The target is a SpoIIAA-like protein from Hymenobacter.

Target sequence: MRQQFQNPTGTTFLITEFDQQNNWIYNNWQGLLTMENIQQGSYGILDIIQQSQCPYLLTDNTHLLGSWKHGNDWLEKVWIPQALAAGMTYYAHVKAPGVFGQASVEDMHLRVGSRLPLQLFDEMEDAVAWLREMQALDAKNQGPVSLI

Starting binder sequence: MLETIKILLPTITGYAKELLELENQPNKSKKTKERIKELIDIIEFLQGKLQEASKQYPKEQAQ

Structure prediction before any mutation:
Amino acid sequence: MRQQFQNPTGTTFLITEFDQQNNWIYNNWQGLLTMENIQQGSYGILDIIQQSQCPYLLTDNTHLLGSWKHGNDWLEKVWIPQALAAGMTYYAHVKAPGVFGQASVEDMHLRVGSRLPLQLFDEMEDAVAWLREMQALDAKNQGPVSLI
Amino acid sequence: MLETIKILLPTITGYAKELLELENQPNKSKKTKERIKELIDIIEFLQGKLQEASKQYPKEQAQ
């Protein structure tokens, strides 16, 4: 399960993929994002959540440029409720560099507060470690296969 | 509107990459700090234009 999204210029702005080996959905956002890019890409991610039934998301924003703050109202009010309803439970967000990336994620955090299962990371390695911890906790809560 | 998007995307991308390079420099000169401020203003303005163009592009393609 993999989708790739391109601008009218032919450049890729999102790759979204169910990583079966690691059991998470990997989202790689790239470059400058229009509102249409954010909506199209986010619905693509929602499709992968629904098809895979995977509750673990790893969103890599390290290659984003400029502001994506203009999408935050729609993400808060439209996409996030649908993603939660579809089963999204853990969302690791690796932050974009620079002043625009920082401003965009701060605006998102102010909008959603504690309602979103969003965990912010500066480094990919820390996001991966957090998701593995959450997976280990979930496996423990499900327990071993019943003998009965 | 498509032609506007095709011009603005690479243009803003160039400015945004320059900004990141300057933001990562240690010991920034006064001239570098002034350029950073200029780039922020330019990028904000041009992203606004890009957003207006992208609104019209989906509307025209819905036909």

All structures and effects on binding are computed from a model's assessment of the interface, not measured.

The first mutant has leucine in place of the binder's Ile5, a first-helix residue that grazes the target's Pro8. The binder with Leu5 is predicted to underperform the parent sequence. Leucine settles against Pro8, but binder residues 9, 17 and 47 lose their packing on target Asn7, Leu65 and Ser67, respectively. These losses may outweigh the contacts gained.

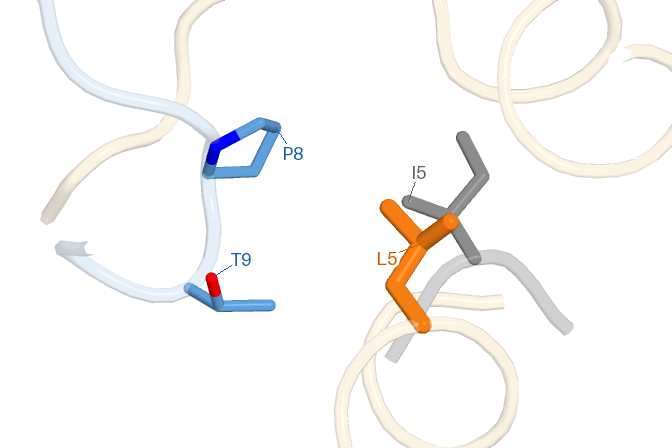
Leucine (orange) in place of Ile5 (gray), with target residues Pro8 and Thr9 in blue. Each close-up shows one of several predicted models, with close polar atoms joined by dashes; some don't hold up in repeat predictions, and the text doesn't count them.

Methionine in place of Leu20, which meets target Pro97, is paired with valine in place of Glu44, which lies against target Phe100 from the second helix. What this mutant does to predicted binding is reduce it sharply. Both contacts survive, and Met20 also reaches target Leu65, so the contacts do not explain the loss. Valine's low helix propensity may contribute.

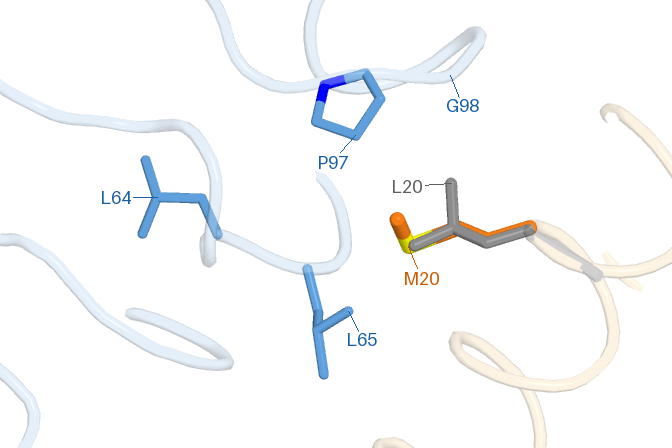
Methionine in place of Leu20, with target Leu64, Leu65, Pro97 and Gly98.

Methionine goes in place of Tyr57, late in the second helix and without a lasting target contact. With Met57, the modelled complex seems more loosely bound. Methionine finds no steady partner either, leaving the cause unclear.

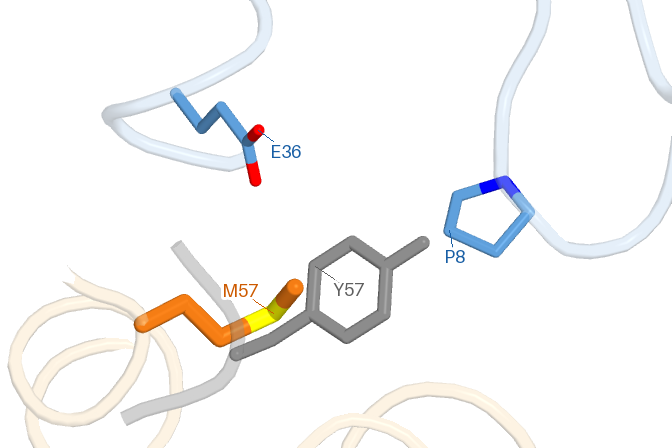
Methionine in place of Tyr57, with target Pro8 and Glu36.

The next mutant has proline in place of Leu9 and lysine in place of Glu23, both in the first helix. Leu9 touches target Asn7, Thr9 and Leu32, while Glu23 lies against target Gly98 and Val99 and hydrogen bonds to the latter's backbone. The computed verdict on the pair is greatly reduced binding. The binder can no longer be placed reliably. Proline may disrupt the helix, and lysine cannot accept a hydrogen bond as glutamate can, so either could be responsible.

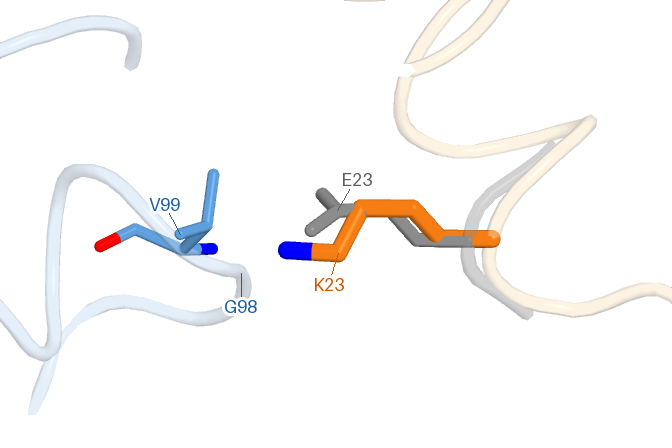
Lysine in place of Glu23, overlaid on the parent's pose, with target Gly98 and Val99.

Arginine in place of Ile12 comes with phenylalanine in place of Leu19. These first-helix positions cover target Leu32 and Phe100, respectively. Following the substitutions, the complex is predicted to be far less stable, and no dependable binding arrangement emerges. A charge beside nonpolar Leu32 and crowding near Phe100 are both plausible causes.

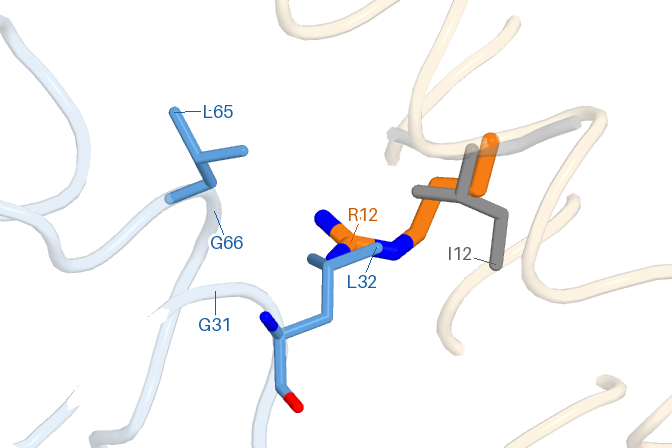
Arginine in place of Ile12, overlaid on the parent's pose, with target Gly31, Leu32, Leu65 and Gly66.

Alanine in place of Ile43 shortens a second-helix side chain that rests on target Phe100. The computational call on Ala43 is worse binding. Alanine still touches the ring, and binder Gln51 picks up target His70, but a methyl group probably buries too little of the aromatic surface.

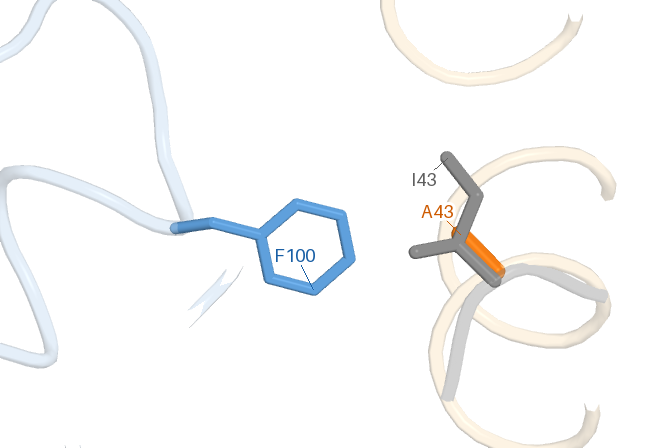
Alanine in place of Ile43, with target Phe100.

Phenylalanine in place of Leu9 changes the side chain facing target Asn7, Thr9 and Leu32. The binder with Phe9 is predicted to outbind the parent sequence. The ring keeps those partners and adds target Thr34, suggesting that its broad face spans these loops better. Elsewhere, binder Gln51 gains a hydrogen bond to target Glu36, while Leu2 and Gln47 ease away from target Pro8 and Leu32. This mutant becomes the parent sequence.

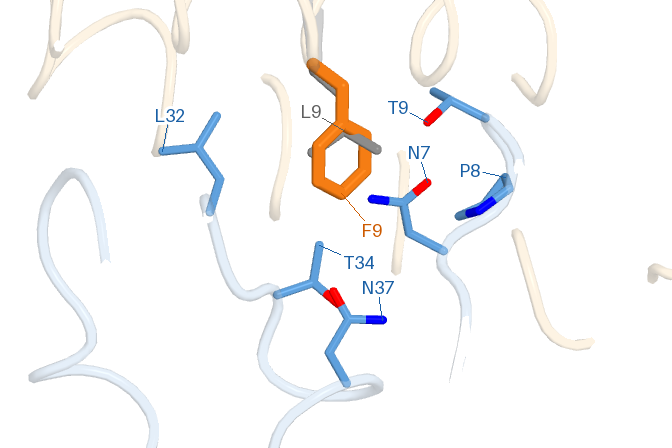
Phenylalanine in place of Leu9, with target Asn7, Pro8, Thr9, Leu32, Thr34 and Asn37.

Alanine in place of Leu50 trims a second-helix residue lying on target Thr34. What the Ala50 mutant does to computed binding, relative to the parent sequence, is reduce it greatly. Alanine has no steady hold on the target, and the first helix suffers too: Ile5 loses target Pro8, and Phe9 loses target Asn7 and Thr9. Leu50 thus appears both to cover Thr34 and to brace the neighboring helix.

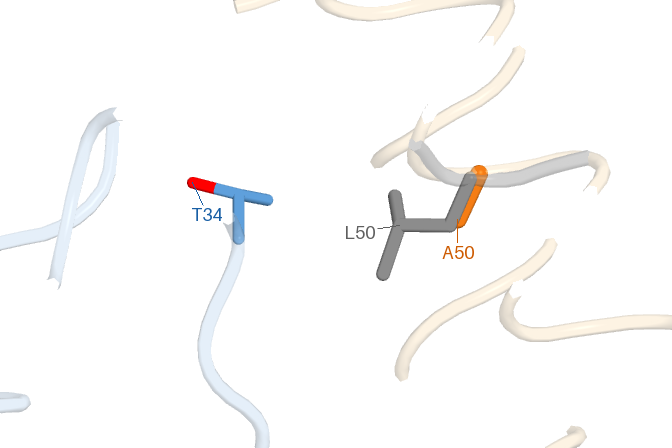
Alanine in place of Leu50, with target Thr34.

Methionine in place of Lys6 accompanies isoleucine in place of Ala16, both in the first helix. Lys6 only skims target Pro8 and Thr9, whereas Ala16 sits against target Leu65. With these substitutions, the modelled complex seems much more loosely bound. Met6 meets Thr9 and Ile16 adds target Gly66, but binder Phe9 and Lys17 lose target Thr34 and Leu65. A bulky branch at position 16 may wedge the surfaces apart, although its effect is not isolated.

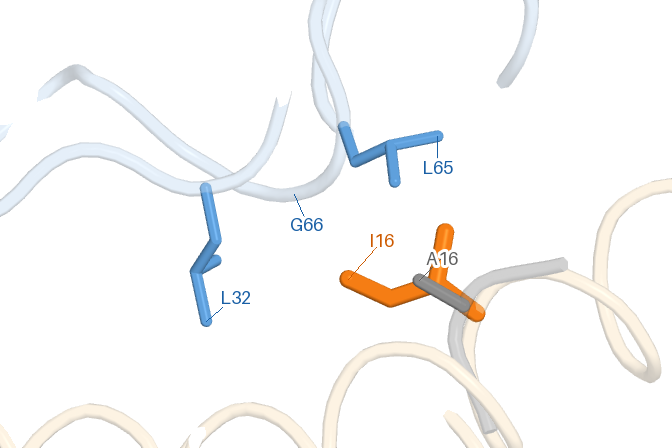
Isoleucine in place of Ala16, with target Leu32, Leu65 and Gly66.

Tyrosine in place of Phe9 is combined with methionine in place of Leu20. Phe9 touches target Asn7, Thr9, Leu32 and Thr34, and Leu20 touches target Pro97. The predicted verdict is reduced binding. Tyr9 trades Thr34 for a hydrogen bond to target Asn37, and Met20 moves from Pro97 to target Leu65. The hydrogen bond may not repay the cost of burying a hydroxyl, but Met20, also present in an earlier unfavorable pair, could equally be at fault.

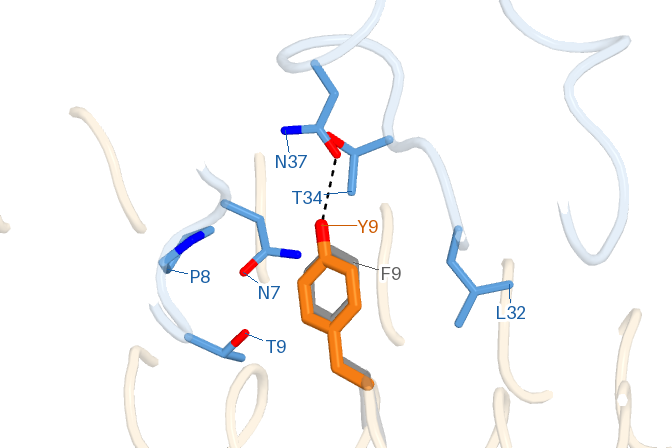
Tyrosine in place of Phe9, with target Asn7, Pro8, Thr9, Leu32, Thr34 and Asn37.

Lysine goes in place of Leu2, which brushes target Pro8, and isoleucine in place of Phe9, which links the target's Asn7 and Leu32 loops. Following these substitutions, the complex is expected to be less stable. Lys2 stays peripheral, while Ile9 retains target Asn7 and Thr9 but loses Leu32 and Thr34. Shorter reach at position 9 is the likelier explanation, though the two effects are not separated.

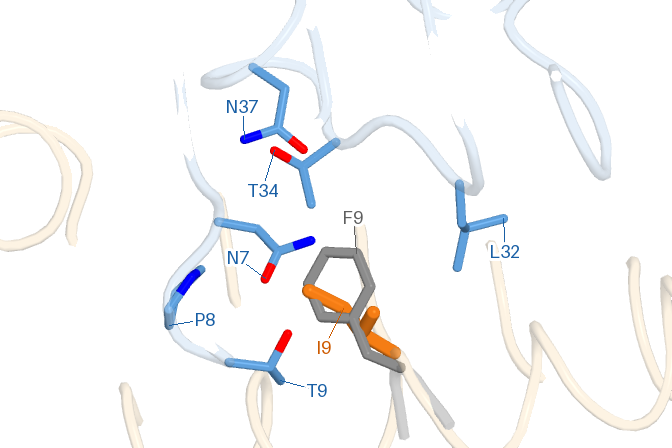
Isoleucine in place of Phe9, with target Asn7, Pro8, Thr9, Leu32, Thr34 and Asn37.

On the second helix, glutamine in place of Glu44 joins tyrosine in place of Lys55. Glu44 leans on target Phe100, and Lys55 scarcely reaches target Glu36. The computational call on this pair is no appreciable difference. Each new residue makes much the same contact as the old, suggesting that neither charge is essential. The parent sequence is retained.

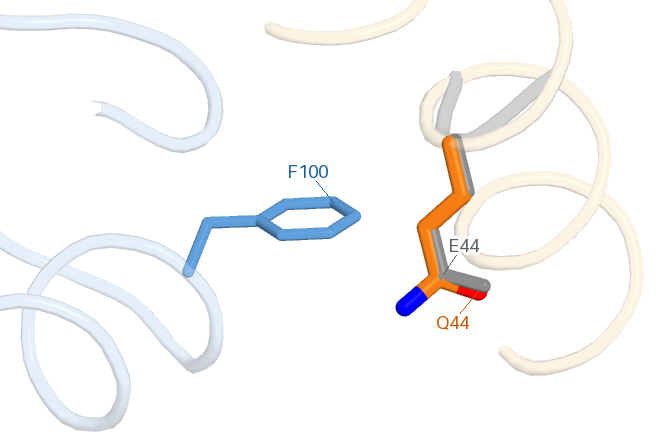
Glutamine in place of Glu44, with target Phe100.

Valine in place of Ile12 removes one carbon from a side chain covering target Leu32. The binder with Val12 is predicted to underperform the parent sequence. Valine still meets Leu32, as Gln47 of the binder now does, but binder Thr13 and Gln47 lose target Leu65 and Gly66. The interface may shift around the smaller residue at the expense of that loop.

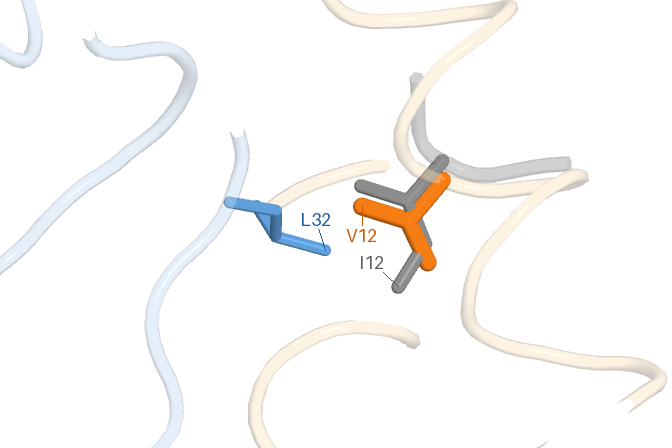
Valine in place of Ile12, with target Leu32.

Arginine in place of Phe9 comes with glutamate in place of Tyr57. In the parent sequence, Phe9 contacts target Asn7, Thr9, Leu32 and Thr34, and Tyr57 now rests on target Pro8. What this mutant does to predicted binding is reduce it. Arg9 hydrogen bonds to target Asn7, Asn37 and the Leu32 backbone but packs only against Asn7, and Glu57 hardly reaches Pro8. The new polar bonds apparently fail to compensate for the two lost rings.

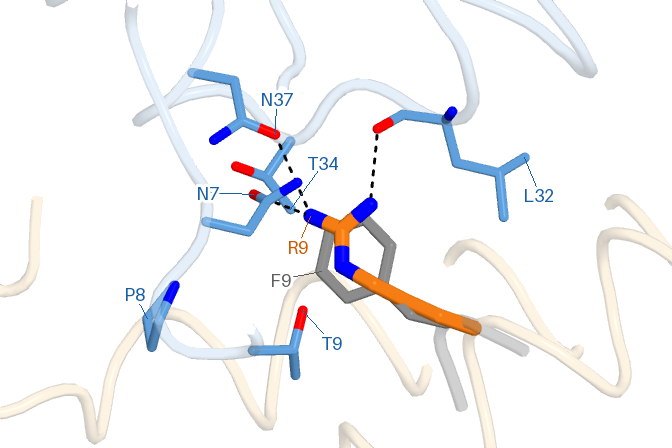
Arginine in place of Phe9, with target Asn7, Pro8, Thr9, Leu32, Thr34 and Asn37.

Valine in place of Phe9 alters the same bridge between the target's Asn7 and Leu32 loops, this time alone. With Val9, the modelled complex seems more loosely bound. Valine makes only glancing contact with Leu32, and binder Ile5 loses target Pro8. Being nonpolar is probably insufficient here without the size to fill the space.

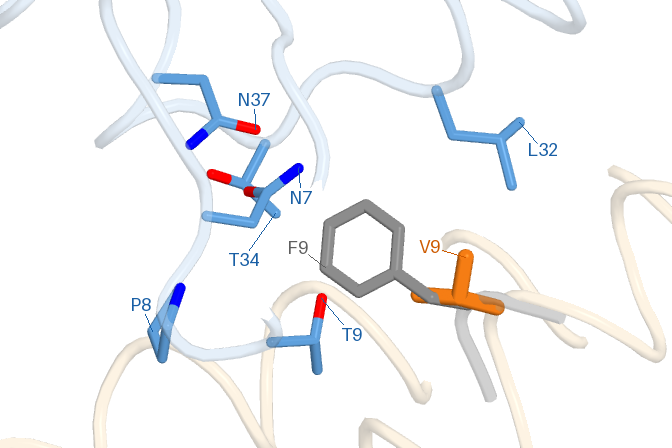
Valine in place of Phe9, with target Asn7, Pro8, Thr9, Leu32, Thr34 and Asn37.

Leucine in place of Ile5 returns, together with alanine in place of Pro58. Ile5 now sits against target Pro8, while Pro58, near the end of the second helix, has no regular target partner. The computed verdict is improved binding, and both substitutions enter the parent sequence. Leu5 keeps Pro8, binder Leu2 joins it there, and Ala58 grazes target Glu36. Binder Ser54 gains a hydrogen bond to target Thr34, which Phe9 releases. Removing proline may regularize the helix near Ser54. Leu5 alone is unfavorable in the starting sequence, but that background lacks Phe9, so neither substitution can take sole credit.

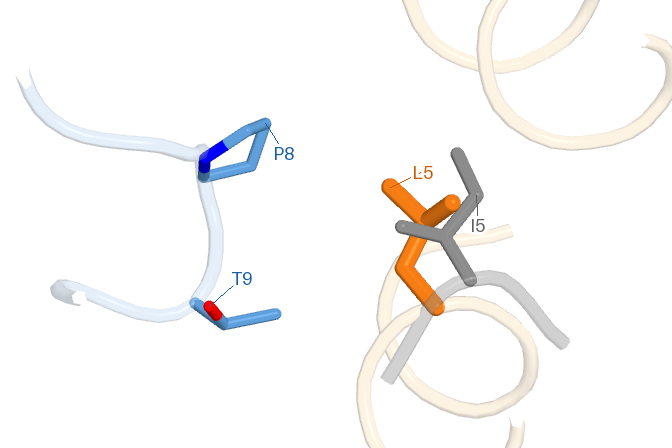
Leucine in place of Ile5, with target Pro8 and Thr9.

Histidine in place of Ala16, which faces target Leu65, is paired with glutamate in place of Gln56, a second-helix residue without a steady target contact. Following these substitutions, the complex is predicted to be less stable. Glu56 stays unengaged, while His16 adds target Gly66 and Phe100 and hydrogen bonds to the Gly66 backbone. However, binder Lys17 loses Leu65, and binder Gln51 trades packing on target Met35 and a bond to Glu36 for contacts with Leu33 and His70. As with isoleucine, bulk at position 16 may displace the binder.

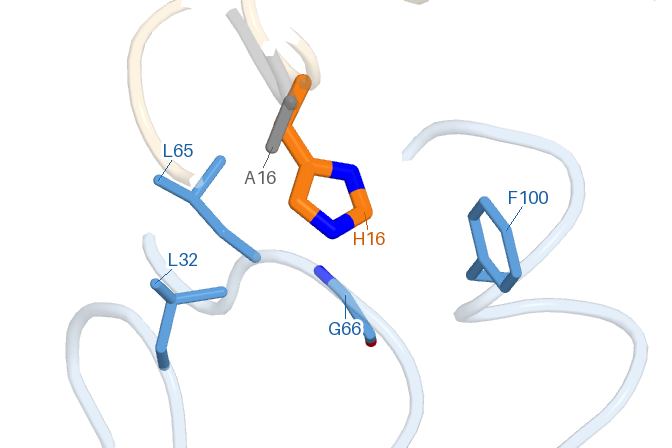
Histidine in place of Ala16, with target Leu32, Leu65, Gly66 and Phe100.

The best design carries leucine in place of Ile5, phenylalanine in place of Leu9 and alanine in place of Pro58. Its interface is confidently modelled, and it is predicted to bind far better than the starting binder.

Final binder sequence: MLETLKILFPTITGYAKELLELENQPNKSKKTKERIKELIDIIEFLQGKLQEASKQYAKEQAQ

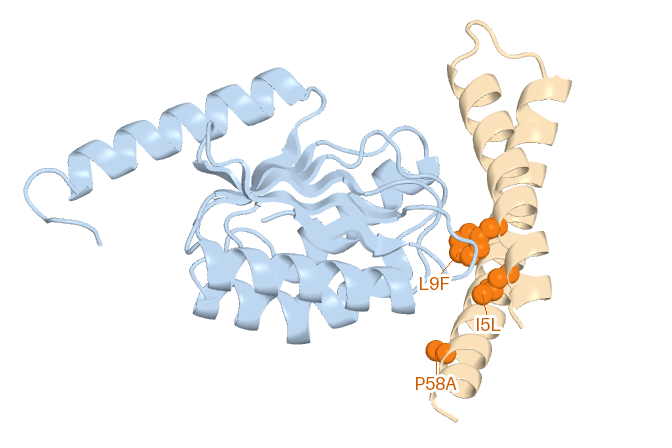
The whole final complex, with the target pale blue, the binder pale orange and the substituted side chains as orange spheres.

The predictions favor two helices that present closely fitted, mostly nonpolar side chains to a loop-rich site. At binder position 9, phenylalanine fares best of the residues tried, spanning target Asn7, Thr9 and Leu32. Ile12 on target Leu32, Ile43 on target Phe100 and especially Leu50 on target Thr34 appear to need their full size, whereas position 16, against target Leu65, seems best kept small. Binder Leu2, Leu5 and Tyr57 gather around target Pro8, and Leu19, Leu20 and Ile40 help cover the target's Pro97 to Phe100 stretch.

Polar binder residues supply the modelled hydrogen bonds: Glu23, Gln47 and Gln51 to the backbones of target Val99, Ser67 and Met35, and Ser54 to target Thr34 and Glu36, although none is tested alone. The charges at binder positions 44 and 55 appear dispensable. The predictions discourage shortening the nonpolar anchors and, on the less direct evidence of paired substitutions, placing proline within the helices, charge against target Leu32, or new hydrogen bonds where they cost existing packing.